Designing a minibinder against an EspG family protein

How does a small protein recognize a surface that is oily in some places and charged in others? This site on an EspG family protein poses that problem across strands, loops and helices. Covering nonpolar side chains is generally favorable, but a polar group stripped of water needs a new partner.

The target sequence: MSNTPMAASPLTRAVLEIDEYASGLGWDQPARLFALVDTARLRSQEPSLANQLGLQDEPETTGLTPIEQDEVPTDKPLDEFLATIAWPAAVVGCALTVERLMLPPSAEAQVPQGLSGAKLTKWVAAHPDRQEVRMTVGVLRDGTRDSAVRLREKDASTEVLTGAGLVPGLAEALSATFAE

The starting binder, 94 residues long: SLEDFESREEYARFLIEEAKRAAREGDKFGMKQYAFEAYALFKENEETLSEEERELERELREFAKENGLESELEIVEMLLSGRMYSPFGRIPFN

Here is the predicted structure of the unmutated complex.
């Protein structure tokens, strides 16, 4: 059961919805990118799509509908891919879910020089201080942001961390997709 | 946000007071969001904190202990200061 209060912002609700969706798919998943569109505008301007998504006849509230985009490439850095993204005006925000391994700063000095690719991943994955996380970050054109961070070792909805400032680098990269 | 306040100290104080208010009202999401934002502010600026801001940081740490947030702040620190690595190339999950 989600800990989201009924008064949570539309962005917060969308971020947590995406986190729960990703949770249902399990771990070891590629990154997924979502457009965020105003649910009421989607119903009025794209009624066929809104019907496919089950949005007709919902109570009138302010809300955002996440629409999953084409596959995020796995053969290039995520920030390089995000730099190619531009959104039509109807898209009021976007969100991304992505898995990462983390090391605390105290462990970073131990990383052998010259490791890359699968060898680096294997070394980090074997480190006792690593964390395995899924980060779900959402941003709106107006500059608001939110994030949810799920730990593989504490993979329960009650343990998900939330906050606007938890993943600032990814939030900035997503915000940059609206920079035109 | 910080730009809406006359100083970083005033913003930090606001965040901590809002976290405390949210805790009293049973708003766990709001409490954590304000607390984590305050923590991020102190961490981002740790080399330049005034004595007043260090006292606020101590107050935040006491608040976190009282509300069971210490382990979560440790994860937040890793998110803000740690290094992230792609899991690409890992053995499949089975």
């Amino acid at each position: 059961m989600s800990n989201t209060p009924m008064a949570a912002s539309p962005l917060t609700r969308a971020v947590l919805e995406i986190d729960e969706y990703a949770s249902g798919l399990g771990w070891d998943q590629p990154a997924r990118l979502f457009a965020l569109v105003d649910t009421a505008r989607l119903r009025s301007q794209e009624p066929s799509l809104a019907n496919q998504l089950g949005l007709q006849d919902e109570p009138e509230t302010t809300g955002l509908t996440p629409i999953e985009q084409d596959e995020v490439p796995t053969d290039k850095p995520l920030d390089e891919f995000l730099a190619t993204i531009a959104w039509p005006a109807a898209v009021v925000g976007c969100a991304l879910t992505v898995e990462r391994l983390m090391l605390p700063p105290s462990a970073e000095a131990q990383v052998p020089q010259g490791l890359s690719g699968a060898k680096l991943t294997k070394w980090v994955a074997a480190h006792p201080d690593r964390q395995e996380v899924r980060m779900t970050v959402g941003v709106l054109r107006d500059g608001t942001r939110d994030s949810a961070v799920r730990l593989r070792e504490k993979d329960a909805s009650t343990e998900v961390l939330t906050g606007a400032g938890l993943v600032p680098g990814l939030a900035e990269a997503l915000s940059a997709t609206f920079a035109e | 946000s910080l730009e809406d306040f006359e100083s970083r100290e005033e913003y930090a104080r606001f965040l901590i007071e809002e976290a405390k208010r949210a805790a009293r009202e049973g708003d766990k999401f709001g409490m954590k969001q304000y607390a984590f934002e305050a923590y991020a502010l102190f961490k981002e600026n740790e080399e330049t904190l005034s004595e007043e801001e260090r006292e606020l940081e101590r107050e935040l740490r006491e608040f976190a202990k009282e509300n069971g947030l210490e382990s979560e702040l440790e994860i937040v620190e890793m998110l803000l200061s740690g290094r992230m690595y792609s899991p690409f190339g890992r053995i499949p999950f089975n």

All structures and outcomes here are computed rather than measured, so real binding may differ. Each round makes replacements in the best design so far and is compared with it, and only improvements are carried forward.

Q: Should I expect Y85I/F93V to leave binding to the target intact, or change it?

A: Leave it about intact, the prediction says, so the starting design stays. In the binder's strand, Ile85 keeps the backbone hydrogen bond that Tyr85 makes with target Leu101, and trades contact with target Leu103 for Thr121. Another hydrophobic side chain can apparently serve here. Binder loop position 93 has no lasting contact before or after.

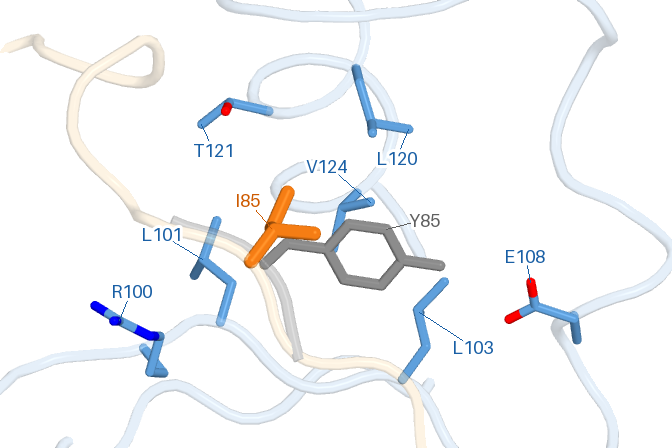
Y85I near target Leu101, Leu103, Leu120 and Val124, with the old side chain gray, the new one orange and target residues blue. Only one of the repeated predictions is pictured each time, with dashes for its possible hydrogen bonds; the text follows the consensus of the predictions, so the two can differ.

Q: Does G82S/R83E impair binding to the target?

A: No, it improves predicted binding, and both replacements are kept. Binder loop residue Gly82 only grazes the target, whereas Ser82 rests against target Met102 and hydrogen-bonds to the Leu103 backbone. In the binder's strand, Glu83 retains arginine's backbone pairing with target Leu103, while Tyr85 gains a hydrogen bond to target Glu108. The strand may be better seated, though neither replacement can be credited alone.

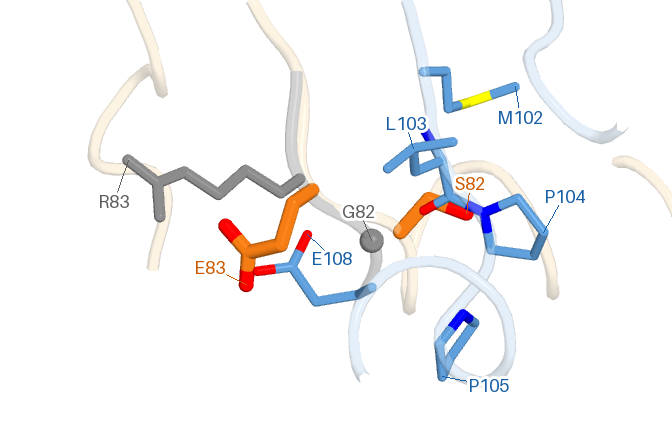
G82S/R83E with target Met102, Leu103 and Glu108.

Q: Is binding preserved in the S82M/G89Y variant?

A: No, it is predicted to fall sharply. Both are binder loop positions. Met82 spreads over target Met102, Leu103 and Pro104 without serine's hydrogen bond. Tyr89 lies against target Thr121 and Lys122, losing glycine's backbone hydrogen bond to that threonine. Added bulk may disturb the loops more than the packing repays.

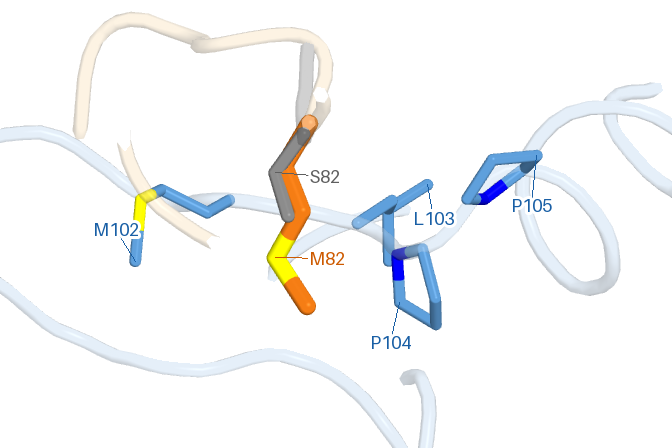
S82M beside target Met102, Leu103 and Pro104.

Q: Does E37W/M78F reduce the binder's affinity?

A: Yes, computed affinity drops greatly. In the binder's second helix, Trp37 contacts target Gly163 where glutamate meets Ala164. In its fourth helix, Phe78 keeps methionine's contacts with target Met102 and Gln131 and adds Pro104 and Leu151. But binder Gln33 loses its hydrogen bond to target Asp146, and binder Val76 leaves target Leu166. The rings may push the helices out of place.

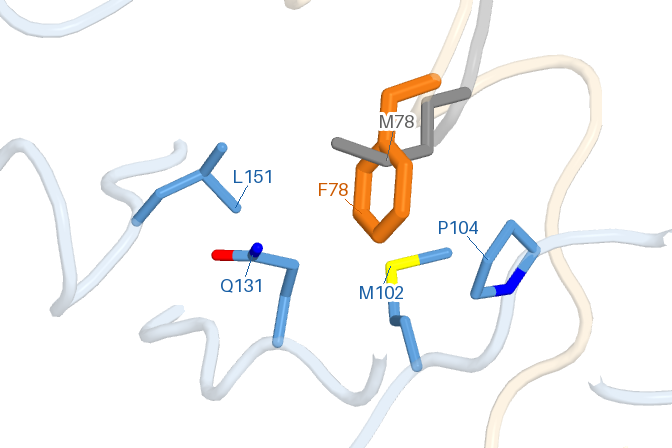
M78F among target Met102, Pro104, Gln131 and Leu151.

Q: Should I expect E44I/Y85D to leave binding intact, or change it?

A: Change it, for the worse, in the prediction. Position 44, in the binder's second helix, only brushes target Pro168 either way. Binder Asp85 loses tyrosine's backbone pairing and its packing against target Leu101, Leu103, Leu120 and Val124, and the binder shifts. A short, charged side chain probably suits that oily patch poorly.

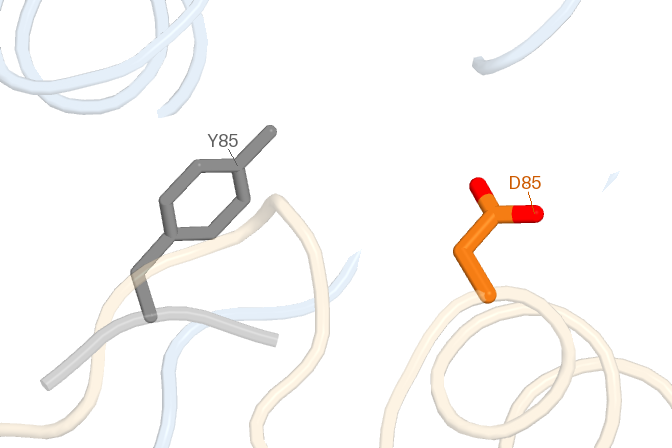
Y85D, with the old binder laid onto the new pose and no target residue near enough to draw.

Q: Does S82D/Y85A impair binding?

A: Yes, modelled binding is severely impaired. Neither new residue holds a steady contact, so the binder's loop gives up serine's hold on target Met102 and Leu103, and its strand gives up tyrosine's hydrophobic patch. The binder moves, and its Glu83 loses backbone pairing with target Leu103. Strand pairing may need support from the side chains around it.

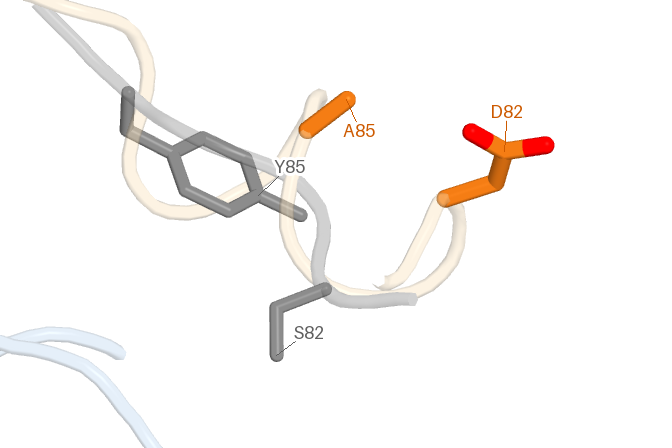
S82D/Y85A, with the old binder overlaid on the new pose and no target residue within drawing range.

Q: Is binding preserved in the L79P/S81G variant?

A: No, predicted binding is far weaker, and the binder cannot be placed reliably, so its new contacts are unknown. Beforehand, Leu79 in its fourth helix sits against target Met102 and Val149, while binder Ser81 skims target Pro105. Proline lacks a backbone amide hydrogen and glycine is very flexible, so together they may unravel this helix end.

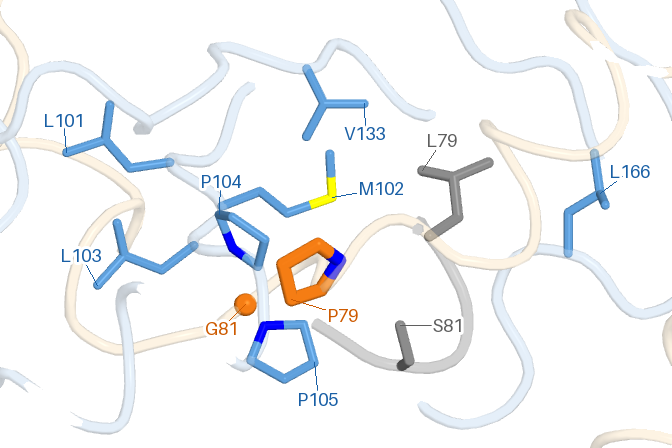
L79P/S81G laid onto the earlier design's pose, near target Met102, Pro105 and Val133.

Q: Does Q33R/I91V reduce affinity for the target?

A: No, it raises the expected affinity, and both replacements go forward. In the binder's second helix, Gln33 hydrogen-bonds to target Asp146 and Thr162. Arg33 keeps the threonine bond, reaches target Thr12 and forms a salt bridge with the aspartate. Binder loop residue Val91 touches target Arg100 less than isoleucine does, so the new charge pair seems the likelier cause.

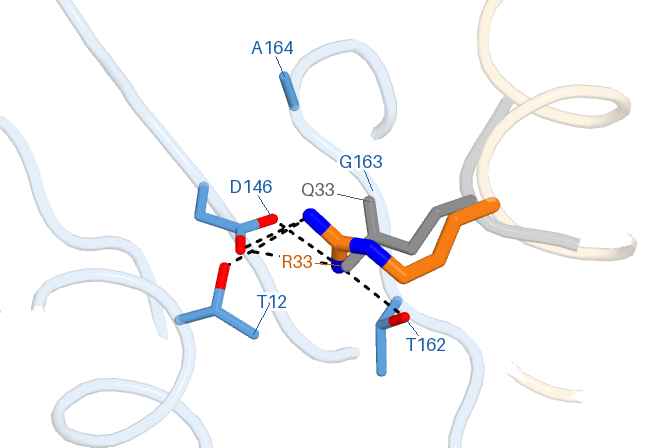
Q33R with target Thr12, Asp146 and Thr162.

Q: Should I expect K32R/S81H to leave binding intact, or change it?

A: Change it, for the better, by prediction, making this the best design so far. Lys32, in the binder's second helix, has no steady partner, but Arg32 forms a salt bridge with target Glu159 and hydrogen-bonds to the Val160 backbone. Arginine's broad charged tip plausibly lets it do both. Binder Lys28 also pairs with that glutamate. In the fourth helix, binder His81, like serine, hardly meets target Pro105.

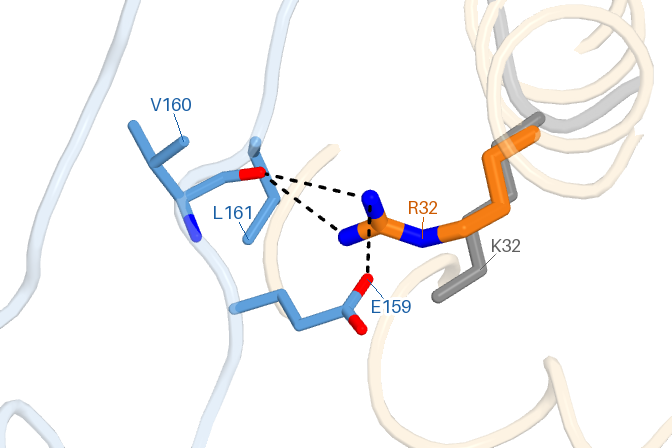
K32R beside target Glu159, Val160 and Leu161.

Q: Does F36S/L79F impair binding?

A: Yes, binding is predicted to suffer. Ser36, in the binder's second helix, still touches target Leu161 but offers less nonpolar surface than phenylalanine. Binder Phe79 adds target Val133, Met135 and Val167 to leucine's contacts, yet its helix neighbors Val76 and Leu80 lose target Leu166 and Pro168. Gains at one position may cost the surrounding fit.

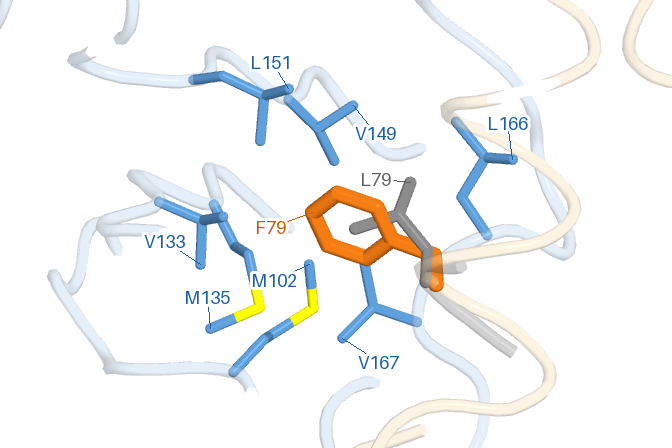
L79F among target Met102, Val133, Met135, Val149 and Val167.

Q: Is binding preserved in the F29S/R33G variant?

A: No, computed binding is reduced. In the binder's second helix, Ser29 abandons phenylalanine's contacts with target Pro5 and Leu16, and Gly33 loses arginine's salt bridge to target Asp146. Binder Lys28 also parts from target Glu159. These small residues probably cannot span the gap, and glycine may loosen the helix.

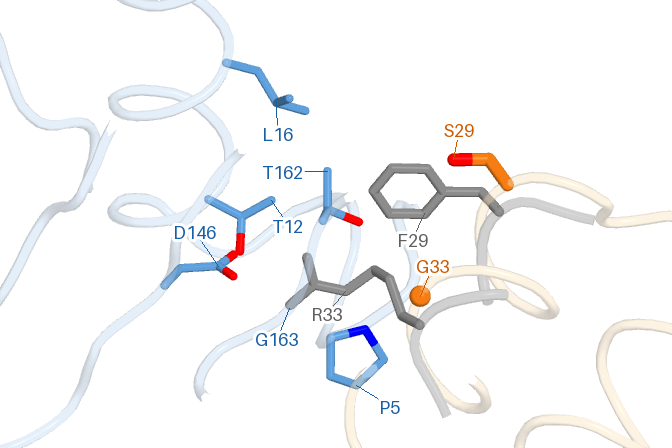
F29S/R33G with target Pro5, Leu16, Asp146 and Thr162.

Q: Does R33L/N94T reduce the binder's affinity?

A: Yes, it lowers predicted affinity. Binder Leu33 still leans on target Thr162 but cannot supply arginine's hydrogen bond or salt bridge. At the binder's tail, Asn94 bonds to the backbone of target Gly169 and Leu170, whereas Thr94 scarcely reaches the glycine. Either loss of polar contact could be responsible.

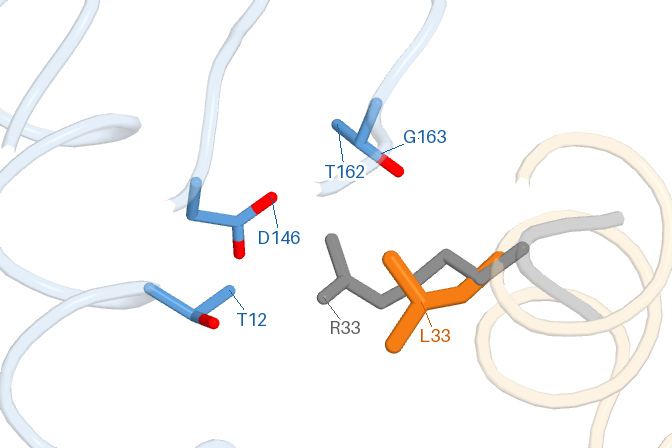
R33L near target Asp146 and Thr162.

Q: Should I expect E72I/S86D to leave binding intact, or change it?

A: Change it, much for the worse, as modelled. Ile72, in the binder's fourth helix, settles against target Leu161, which glutamate only grazes. Binder loop residue Asp86 keeps serine's backbone bond to target Thr121 but loses contact with target Arg100. Binder Lys28 and Arg32 lose their salt bridges to target Glu159, which may matter, though the local contacts do not explain so large a fall.

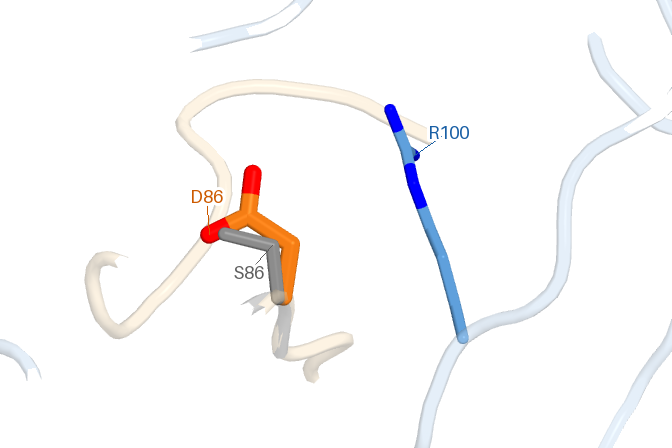
S86D beside target Arg100.

Q: Does K28H/S82V impair binding?

A: No; predicted binding is about the same, and neither replacement is kept. In the binder's second helix, His28 offers target Glu159 a hydrogen bond in place of lysine's salt bridge. Binder Val82 rests on target Met102 as serine does. Each seems an adequate stand-in.

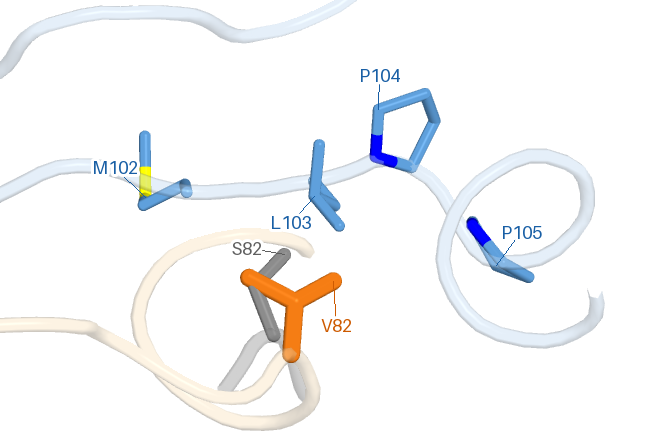
S82V near target Met102 and Leu103.

Q: Is binding preserved in the F29T/M78L variant?

A: Yes, essentially preserved in the prediction, so the best design so far stands. Binder Leu78 keeps target Met102 and exchanges Gln131 for Pro104, a conservative hydrophobic swap. Binder Thr29 loses the ring's contacts with target Pro5 and Leu16. That tolerance hints that the F29S/R33G setback owes more to losing arginine.

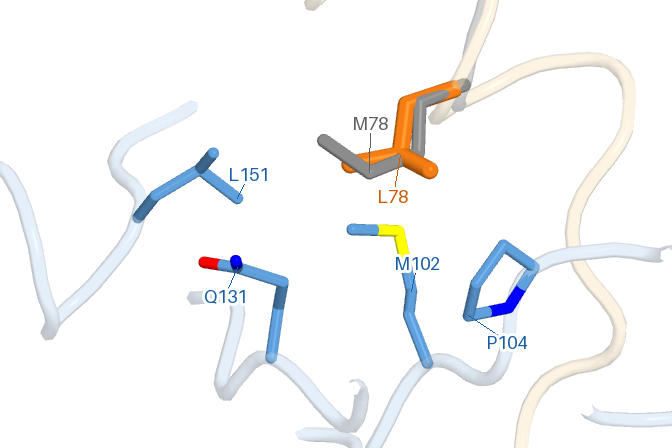
M78L among target Met102, Pro104 and Gln131.

Q: Does R33Q/F36L reduce affinity for the target?

A: Yes, expected affinity falls. Binder Gln33 makes a hydrogen bond to target Asp146 instead of a salt bridge, while binder Leu36 keeps phenylalanine's contact with target Leu161. Nearby, binder Lys28 and Arg32 lose their bonds to target Glu159 and Val160, respectively. This again suggests a preference for arginine at binder position 33, though the lost ring may contribute.

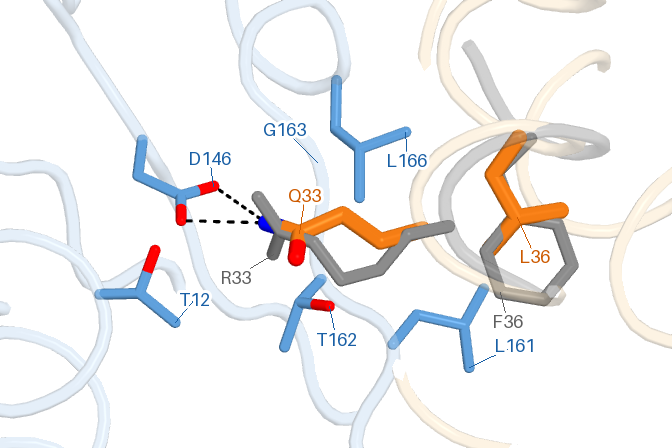
R33Q/F36L with target Asp146, Leu161 and Thr162.

Q: Should I expect R32L/E83D to leave binding intact, or change it?

A: Change it, with a large predicted loss. Binder Leu32 gives up arginine's bonds to target Glu159 and Val160. In the binder's strand, Asp83 loses backbone pairing with target Leu103 and, despite a backbone hydrogen bond to target Glu108, brings its negative charge close to that glutamate. Lost pairing and repulsion may compound each other.

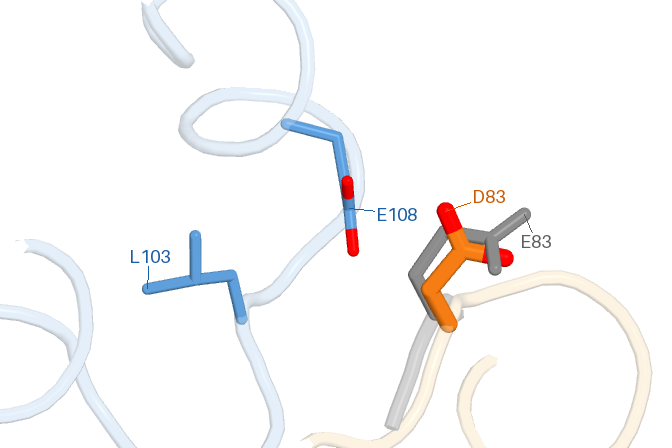
E83D beside target Leu103 and Glu108.

The best design overall carries G82S/R83E, Q33R/I91V and K32R/S81H. It is predicted to bind far better than the start, and its interface is modelled with confidence.

Its sequence: SLEDFESREEYARFLIEEAKRAAREGDKFGMRRYAFEAYALFKENEETLSEEERELERELREFAKENGLESELEIVEMLLHSEMYSPFGRVPFN

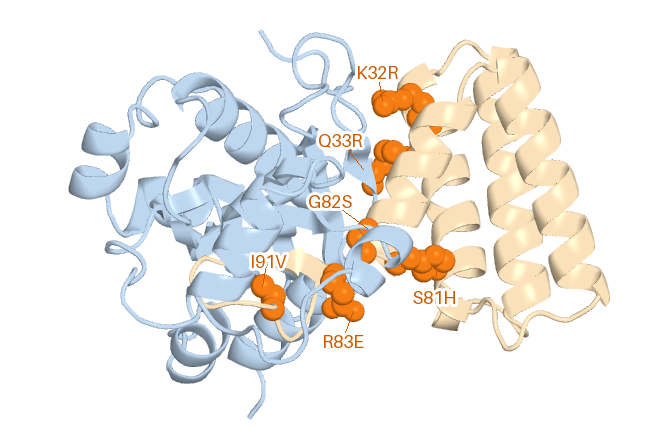
The whole final complex, with the target pale blue, the binder pale orange and side chains that differ from the start as orange spheres.

What, then, does this target want? Since replacements come in pairs, preferences at single positions remain inferences. On the binder's second helix, the predictions favor arginines at 32 and 33, facing target Glu159 and Asp146, with Phe36 against target Leu161. The ring at binder position 29 appears dispensable. On the fourth helix, they favor medium-sized hydrophobic side chains, methionine or leucine at 78 and leucine at 79, against target Met102.

They also favor a binder strand whose Glu83 and Tyr85 pair with the backbone of target Leu103 and Leu101. Binder position 85 appears to need hydrophobic bulk, from tyrosine or isoleucine, and position 82 something small and uncharged, such as serine or valine. The variants predicted to fare worse suggest avoiding aspartate in and beside that strand, added aromatic bulk at binder positions 37, 78, 79 and 89, helix-breaking residues, and the loss of either arginine.